Design review of an antibody Fv against a Geoalkalibacter plasmid stabilization protein

The starting design was an antibody Fv that sat across loops and strands of a plasmid stabilization protein from Geoalkalibacter subterraneus. Every structure and outcome here was computed, and none was measured. Numbering is sequential along each chain.

Target: MAHRIVWSPQALSDVEGIAEYIEQDSPFYARTVVARIVAATRNLVQFPMTGRVVPEMRDFAFREVFAFNYRIIYQVEETVVTIVAVVHGKRLLDTGCDE

Starting design: VH: QVQLQQSDAELVKPGASVKISCKASGYTSTIKLMHWVKQKPEQGLEWIGYINLNNGRAKYNEKFKGKATLTADKSSSTAYMQLNSLTSEDSAVYFCKMRGSRYWGQGTTLTVSS VL: DIVMTQSQKFMSTSLGNRVSVTCKASQNIGDSVAWFQQKPGQSPKTLIYSEGNDYSGVPDRFTGSGSGTDFTLTINNVQSEDLAEYFCQQYEQSPLTFGGGTKLEIK

Here is the predicted structure of the unmutated complex.
Amino acid sequence: MAHRIVWSPQALSDVEGIAEYIEQDSPFYARTVVARIVAATRNLVQFPMTGRVVPEMRDFAFREVFAFNYRIIYQVEETVVTIVAVVHGKRLLDTGCDE
Amino acid sequence: QVQLQQSDAELVKPGASVKISCKASGYTSTIKLMHWVKQKPEQGLEWIGYINLNNGRAKYNEKFKGKATLTADKSSSTAYMQLNSLTSEDSAVYFCKMRGSRYWGQGTTLTVSS
Amino acid sequence: DIVMTQSQKFMSTSLGNRVSVTCKASQNIGDSVAWFQQKPGQSPKTLIYSEGNDYSGVPDRFTGSGSGTDFTLTINNVQSEDLAEYFCQQYEQSPLTFGGGTKLEIK
């Protein structure tokens, strides 16, 4: 059974922010980056386990794929893939790890 | 600092059900996956499943489907595991562990005695 | 299911020595390995992940290494408090699976 893709409000805001930032220099490149991000998430409908485990999360349920230098972070559930965040590859996620 | 407090040890008869609790406090993450693990003295550790404390959705090890039911109370940050149709094979120590936490709960010893 | 194998059930060493606890996965799991320490009569504690230690309460003498299928927990300068059982665990895919454990004795 194929998974359904759901976008979190945070992930939608992330993509909008990325597009707005890039548009300042190149509207064409902004459209290209957004298109690549969206295309990468479509593959998760059939292949939700294709991304690697998010290193900061250390849990099989949280995985990531890349579009250019952007990390597309998602949670895999039984029938749903939720896009949780889209962040630049040098940025670390706040995982809430306890010491 | 995350703290996980489990309910007290249980002594129950075969065929009964039991509900073990695990209350989480002191964590800062919005991602709250509570894992459950079974340990028997002469056997290793077995993963039972997890539950997301925010939305109540669970994932189970296939081996424990039908045996274990995971639920959560978001307002109290408490996870519950119900074990049904108990047999001597269910006698074990059961641990909860939050994703990202170094520390596990203290364990709940379940003894199923005829 | 991914089988995690710890071929040595028991290890014995002296204070100050270096020991290596090994773990083998039945398939490639990248670096998705965690190590747990369980002292007698206690709950397990997460000790270290595949590439390092993010927890302040874990001594620097514990290190993890390996990728793919072969993984090692190294304990340098073994101390008396290291008397414990050590388990590896993969978190690459469901179900999470654990190695059978390695009990470390200290003379």
């Amino acid at each position: 059974m194929a998974h359904r893709i759901v976008w979190s409000p945070q992930a939608l805001s992330d993509v909008e922010g990325i597009a707005e930032y890039i548009e300042q220099d190149s509207p064409f490149y902004a459209r290209t980056v957004v298109a690549r991000i969206v295309a990468a998430t479509r593959n998760l409908v059939q292949f939700p386990m294709t991304g690697r485990v998010v290193p900061e999360m250390r849990d099989f349920a949280f995985r990531e794929v890349f579009a250019f230098n952007y990390r597309i972070i998602y949670q895999v559930e039984e029938t749903v893939v939720t896009i949780v965040a889209v962040v630049h590859g040098k940025r670390l996620l706040d995982t809430g790890c306890d010491e | 600092q995350v703290q996980l407090q489990q309910s007290d040890a249980e002594l129950v008869k075969p065929g009964a059900s039991v509900k073990i609790s695990c209350k989480a406090s002191g964590y800062t993450s919005t991602i709250k996956l509570m894992h459950w693990v079974k340990q028997k003295p002469e056997q290793g550790l077995e993963w039972i499943g997890y539950i997301n404390l925010n939305n109540g959705r669970a994932k189970y090890n296939e081996k424990f489907k039908g045996k274990a039911t995971l639920t959560a109370d978001k307002s109290s940050s408490t996870a519950y595991m119900q074990l049904n149709s108990l047999t001597s094979e269910d006698s074990a120590v059961y641990f909860c562990k939050m994703r990202g936490s170094r520390y596990w709960g203290q364990g709940t010893t379940l003894t199923v005695s005829s | 299911d991914i089988v995690m194998t710890q071929s040595q059930k028991f290890m014995s060493t002296s204070l100050g020595n270096r020991v290596s606890v090994t773990c083998k996965a039945s398939q490639n799991i990248g670096d998705s390995v965690a190590w747990f320490q369980q002292k007698p009569g206690q709950s397990p504690k997460t000790l270290i992940y595949s590439e390092g230690n993010d927890y302040s309460g874990v001594p620097d003498r514990f290190t993890g290494s390996g990728s793919g299928t072969d993984f090692t927990l190294t304990i340098n300068n073994v101390q008396s408090e290291d008397l414990a059982e050590y388990f590896c665990q993969q978190y690459e895919q469901s179900p999470l699976t654990f190695g059978g454990g390695t009990k470390l004795e200290i003379k």

Binder residues are marked heavy or light. Target F60 lay among heavy W47, Y50 and K59 and light S94 and L96, while heavy I31 and L33 covered target F62. Light Y49, D54 and Y91 met target R58. Salt bridges joined light E92 to target R63, and heavy R57 and K59 to target E77 and E78. Both chains touched the target's tail, T95 to E99.

The first variant combined heavy T28Q, heavy R57S and light Y91D. Heavy T28 had grazed target G96, heavy R57 had paired with target E77, and light Y91 had rested on target V53 and R58, its backbone bonded to F60. With these mutations in the binder, predicted affinity fell sharply. No reliable pose emerged. Losing both ring packing and a salt bridge may have been responsible, and the starting design remained the incumbent.

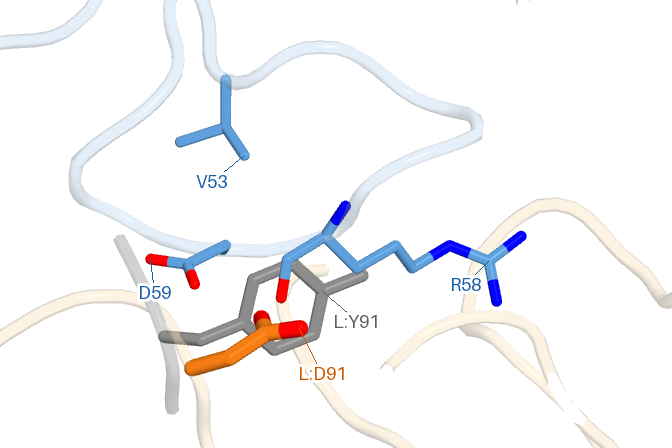
Light Y91D is shown near target V53, R58 and D59, with the old side chain gray, the new one orange and target residues blue. Throughout, dashed lines are the polar contacts of just the one model drawn; only those that persist from model to model count as bonds in the text.

Heavy R99L was then paired with light Y91D. Heavy R99 had lain against target M57 and D59 and hydrogen-bonded to the backbone of M57 and T95. The variant was predicted to lose much of its affinity and could not be placed with confidence. Suspicion fell on the shared light Y91D, which put an acid near target D59, although it was not isolated.

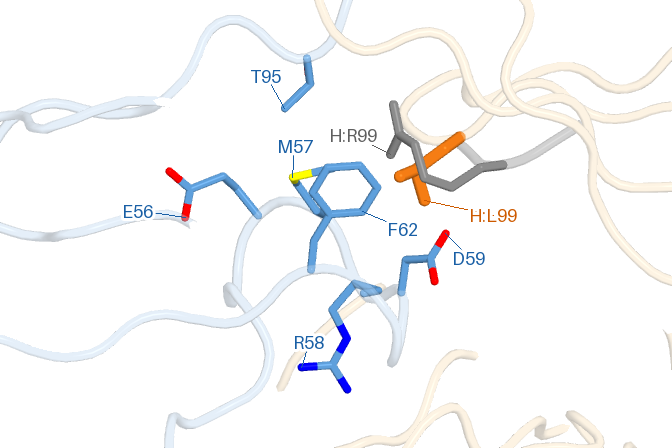
Heavy R99L is shown with target M57, D59, F62 and T95.

Heavy S29H came with light Q93S. Heavy S29 had bonded to the backbone of target T95 and touched G96, while light Q93 had brushed target F60. The pair left the modelled hold tighter and became the incumbent. The histidine packed against target T95 and G96 and bonded to the G96 backbone, and light S93 skimmed target M49 and F60. Elsewhere, heavy R102 gained a backbone bond with target D98, and light E51 a salt bridge with target R58. A fuller fit against the tail plausibly contributed.

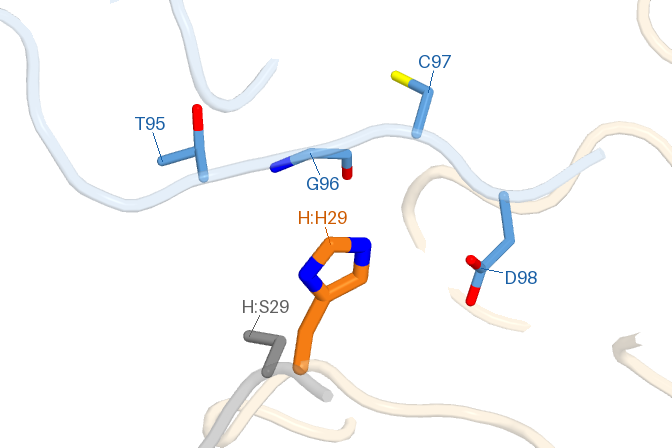
Heavy S29H is shown beside target T95 through D98.

Heavy H29R and light S56K replaced that histidine and a serine whose side chain and backbone had both bonded to target E99. Predicted binding dropped. Heavy R29 kept only packing on target G96, and light K56 only the backbone bond. Heavy G100 and R102 lost their bonds to target D98, and heavy Y103 left target E99. The longer side chains apparently fitted the acidic tail less well, despite their positive charge.

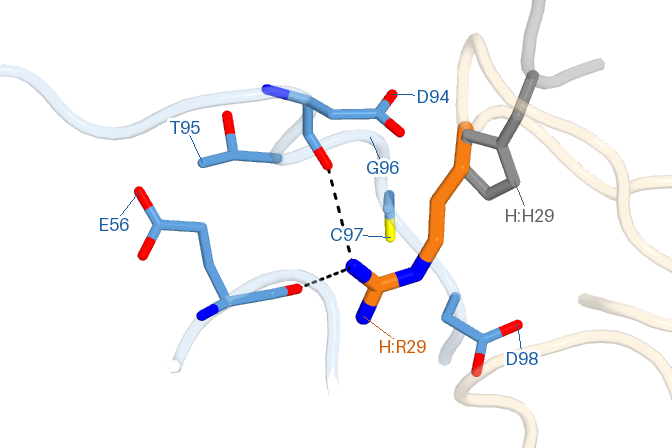
Heavy H29R is shown with target E56 and D94 through D98.

In the next variant, heavy R57Q altered a residue resting on target E77, and light E92S one that held target R63 by a salt bridge and a backbone bond. Adding them was expected to make binding much weaker. The pose was uncertain, but both mutations removed a charge opposite to its target neighbor's, a likely cost.

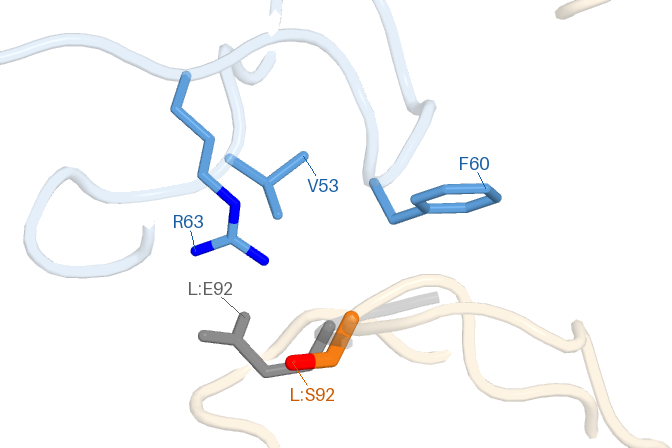
Light E92S is shown with target V53, F60 and R63.

Heavy Y50I and light E51G changed a tyrosine lying against target F60 and A61 and a glutamate paired with target R58. With both in place, the binder was predicted to bind far worse. No dependable complex formed, perhaps because an aromatic wall beside target F60 and a charge partner vanished together.

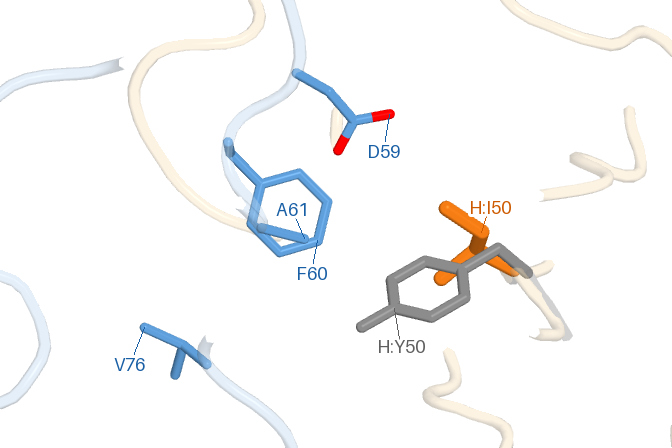
Heavy Y50I is laid onto the earlier design's pose near target D59, F60 and A61.

Heavy N52I was tried with heavy G100K. The asparagine had just reached target Q75, and the glycine had shared a backbone bond with target D98. Computed affinity fell steeply, and the binder found no settled position. A lysine may have been hard to accommodate where CDR-H3 had used a small, flexible glycine.

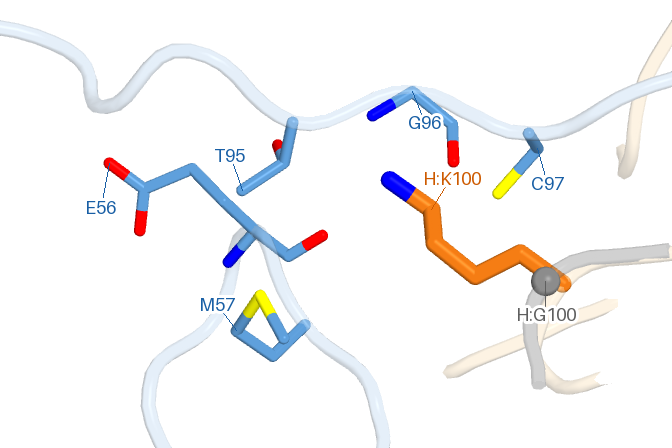
Heavy G100K is laid onto the earlier design's pose near target E56, M57 and T95 through C97.

Heavy T28V, light Y49I and light Y91W followed. Heavy T28 had grazed target D98, and both light tyrosines had lain against target R58, with light Y91 also meeting target V53 and F60. The variant suffered a large predicted loss of affinity. Without a trustworthy pose, a spoiled fit around target R58 was only a possible explanation.

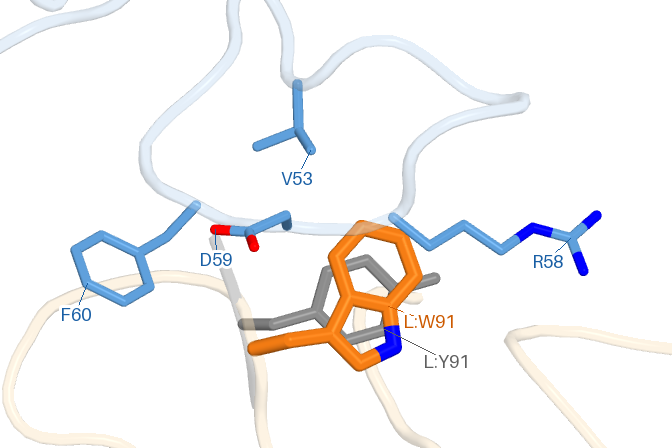
Light Y91W is shown with target V53, R58, D59 and F60.

Another variant joined heavy R99I, light Y91R and light S93E. The old residues had respectively contacted target M57 and D59, met V53, R58 and F60, and skimmed M49 and F60. The mutations left the modelled hold far looser than the incumbent's, with no credible pose. New charges near the hydrophobic target V53 and F60 may have been poorly tolerated.

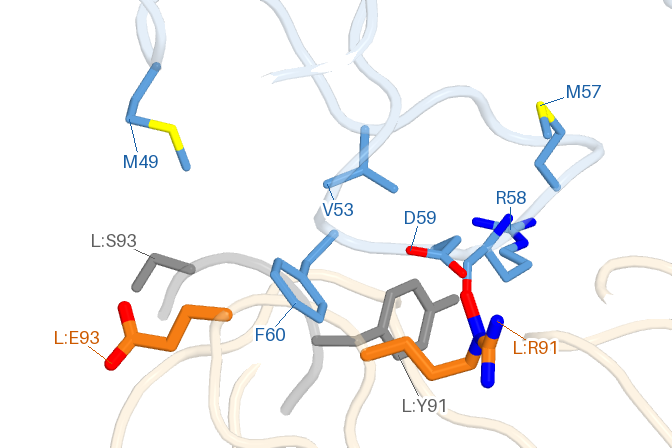
Light Y91R and S93E are shown with target M49, V53, R58 and F60.

Heavy R99I was also combined with light E51D and S94A. Heavy R99 had contacted target M57 and D59, light E51 had paired with target R58, and light S94 had touched target F60. Predicted binding rose, and this variant became the incumbent. The isoleucine packed against target M57, D59 and F62, the aspartate kept the salt bridge, and the alanine stayed on F60. Better nonpolar packing may have outweighed the loss of the heavy G100 and R102 bonds to target D98 and of light D54's contact with target C97. The result also suggested that the preceding variant's trouble lay in its light-chain mutations.

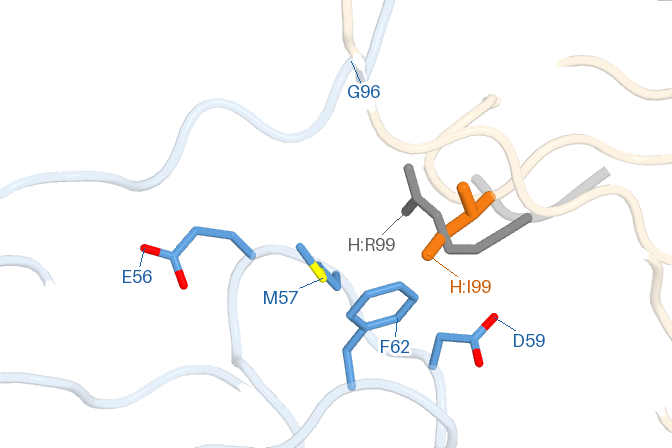
Heavy R99I is shown with target M57, D59 and F62.

Heavy K59R came with light Y55G and Y91V. Heavy K59 had rested on target F60, light Y55 had brushed target D98 and E99, and light Y91 had retained its original partners. Adding these was expected to weaken binding greatly. Heavy R59 still met target F60, but light G55 had no stable contact. Light V91 kept target R58 and the F60 backbone bond while losing V53. Light D31 gained a backbone bond to target R58 as light D54 lost its salt bridge there. Valine probably filled too little of the tyrosine's space.

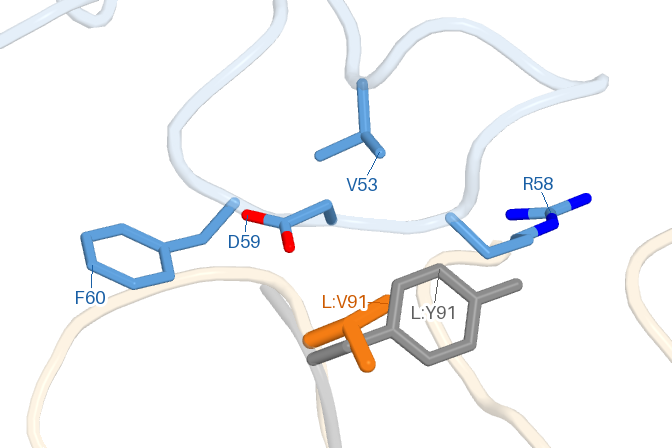
Light Y91V is shown with target V53, R58, D59 and F60.

Heavy N55V and light Y91L replaced an asparagine at the edge of target E77 and the same tyrosine over target V53 and R58. With these in place, the binder was computed to bind far worse. Its placement was unresolved, though the result hinted that hydrophobicity alone could not stand in for tyrosine.

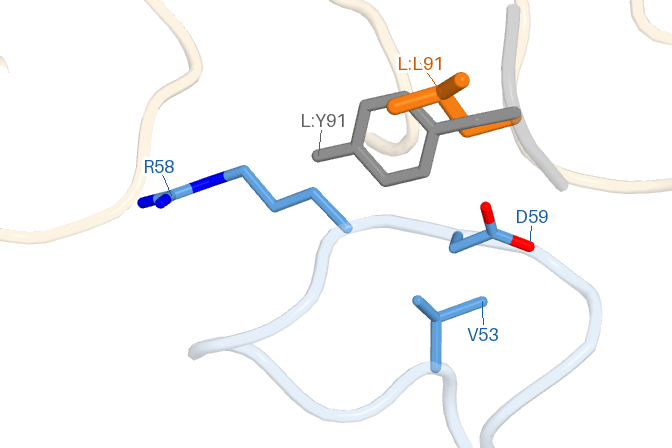
Light Y91L is laid onto the earlier design's pose near target V53, R58 and D59.

Light Y49F and G52R both lay by target R58, which the tyrosine had pressed against and the glycine had scarcely reached. Predicted affinity fell sharply. The phenylalanine kept its packing, but the arginine found no lasting partner, and light D51 lost its salt bridge. Heavy H29 also left target D94, and heavy I99 left target M57. A positive charge beside target R58 may have repelled it or competed for its acidic partners.

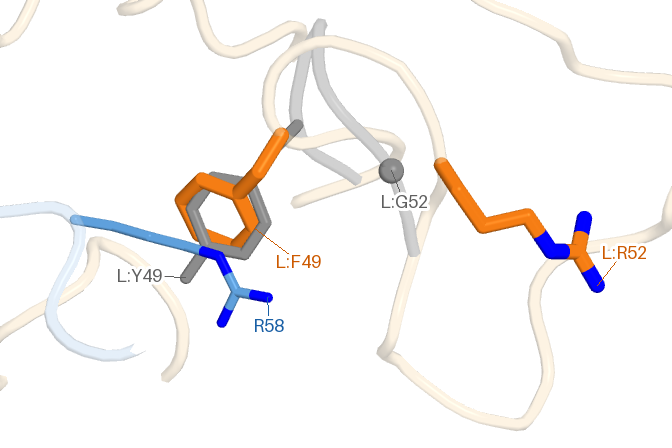
Light Y49F and G52R are shown with target R58.

Heavy N52D and light S32N changed residues that had only grazed target Q75 and V53, respectively. The variant gained predicted affinity and became the incumbent. Heavy D52 hydrogen-bonded to target Q75, light N32 packed against target V53, and heavy N55 gained a bond to target E77. Firming up these marginal contacts seemingly outweighed placing the aspartate near the like charge of target E77.

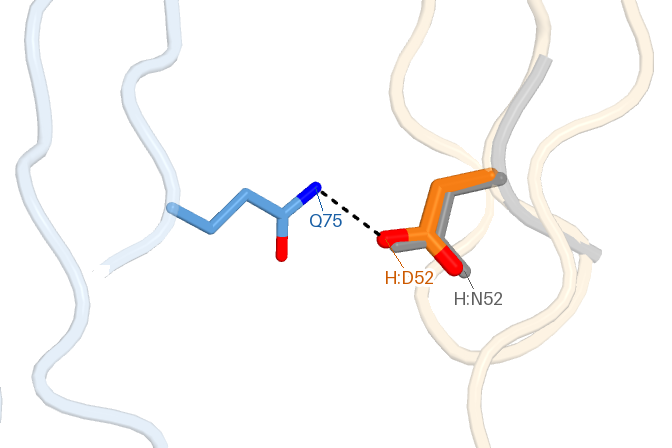
Heavy N52D is shown with target Q75.

Heavy L33V, light Y49F and light S56R altered residues that had respectively covered target F62, rested on R58 and made a backbone bond to E99. They left the modelled hold far looser. Both packing contacts survived, while light R56 only brushed target E99. That lost bond may have mattered, but the contacts did not explain so large a decline.

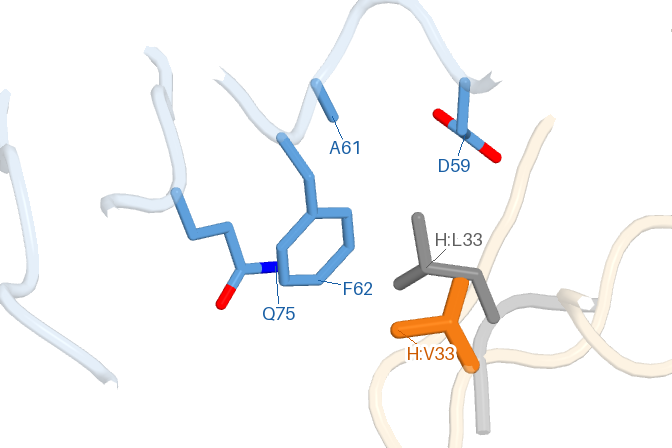
Heavy L33V is shown with target D59, A61, F62 and Q75.

Heavy L33Y and light Y49N revisited the leucine on target F62 and the tyrosine on target R58. Predicted binding dropped steeply, and no convincing pose remained. Crowding at target F62, loss of the ring against R58, or both could have been responsible.

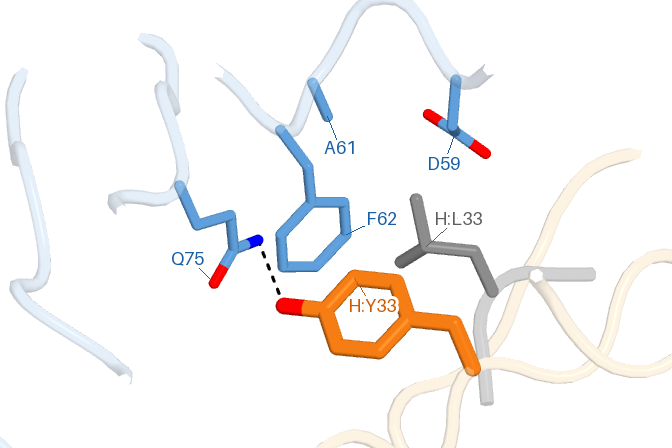
Heavy L33Y is shown with target D59, A61, F62 and Q75.

Heavy R102A was paired with light Y91D. The arginine had lain against target E99, and the tyrosine had met target V53, R58 and F60. Adding the pair was expected to make binding much weaker. As in the other variants carrying light Y91D, the complex was poorly defined, again implicating loss of the tyrosine.

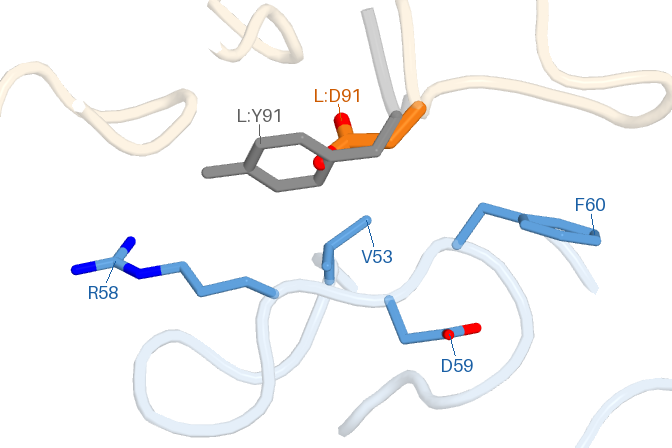
Light Y91D is shown with target V53, R58, D59 and F60.

The best design overall carried heavy S29H, N52D and R99I with light S32N, E51D, Q93S and S94A. It was predicted to bind far better than the start, and its interface was modelled with confidence.

Final design: VH: QVQLQQSDAELVKPGASVKISCKASGYTHTIKLMHWVKQKPEQGLEWIGYIDLNNGRAKYNEKFKGKATLTADKSSSTAYMQLNSLTSEDSAVYFCKMIGSRYWGQGTTLTVSS VL: DIVMTQSQKFMSTSLGNRVSVTCKASQNIGDNVAWFQQKPGQSPKTLIYSDGNDYSGVPDRFTGSGSGTDFTLTINNVQSEDLAEYFCQQYESAPLTFGGGTKLEIK

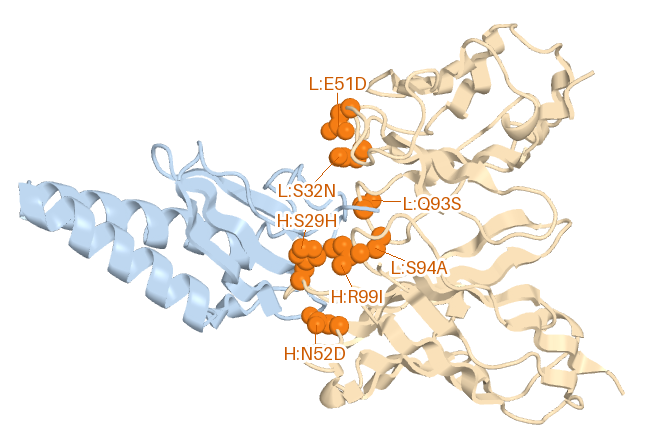
The final complex is shown with the target pale blue, the binder pale orange and side chains that differ from the start as orange spheres.

The predictions favored an aromatic and nonpolar core: heavy W47 and Y50 with light A94 and L96 around target F60, and heavy I31, L33 and I99 against target F62. Target R58 was best served by tyrosines at light 49 and 91 and acids at light 51 and 54. Opposite charges flanked this core, with light E92 on target R63 and heavy R57 and K59 on target E77 and E78. At the rim, the predictions favored modestly sized polar residues: heavy H29 and light S56 on the target's tail, heavy D52 and N55 on target Q75 and E77, and light N32 on target V53.

Because mutations always came in groups, these individual preferences remained inferences. The most consistent warning concerned light Y91, where every variant carrying aspartate, tryptophan, arginine, valine or leucine fared far worse. The predictions also disfavored variants that replaced light Y49 or heavy Y50, resized heavy L33, removed the flanking charges, or put long basic side chains at heavy 29, heavy 100, light 52 or light 56.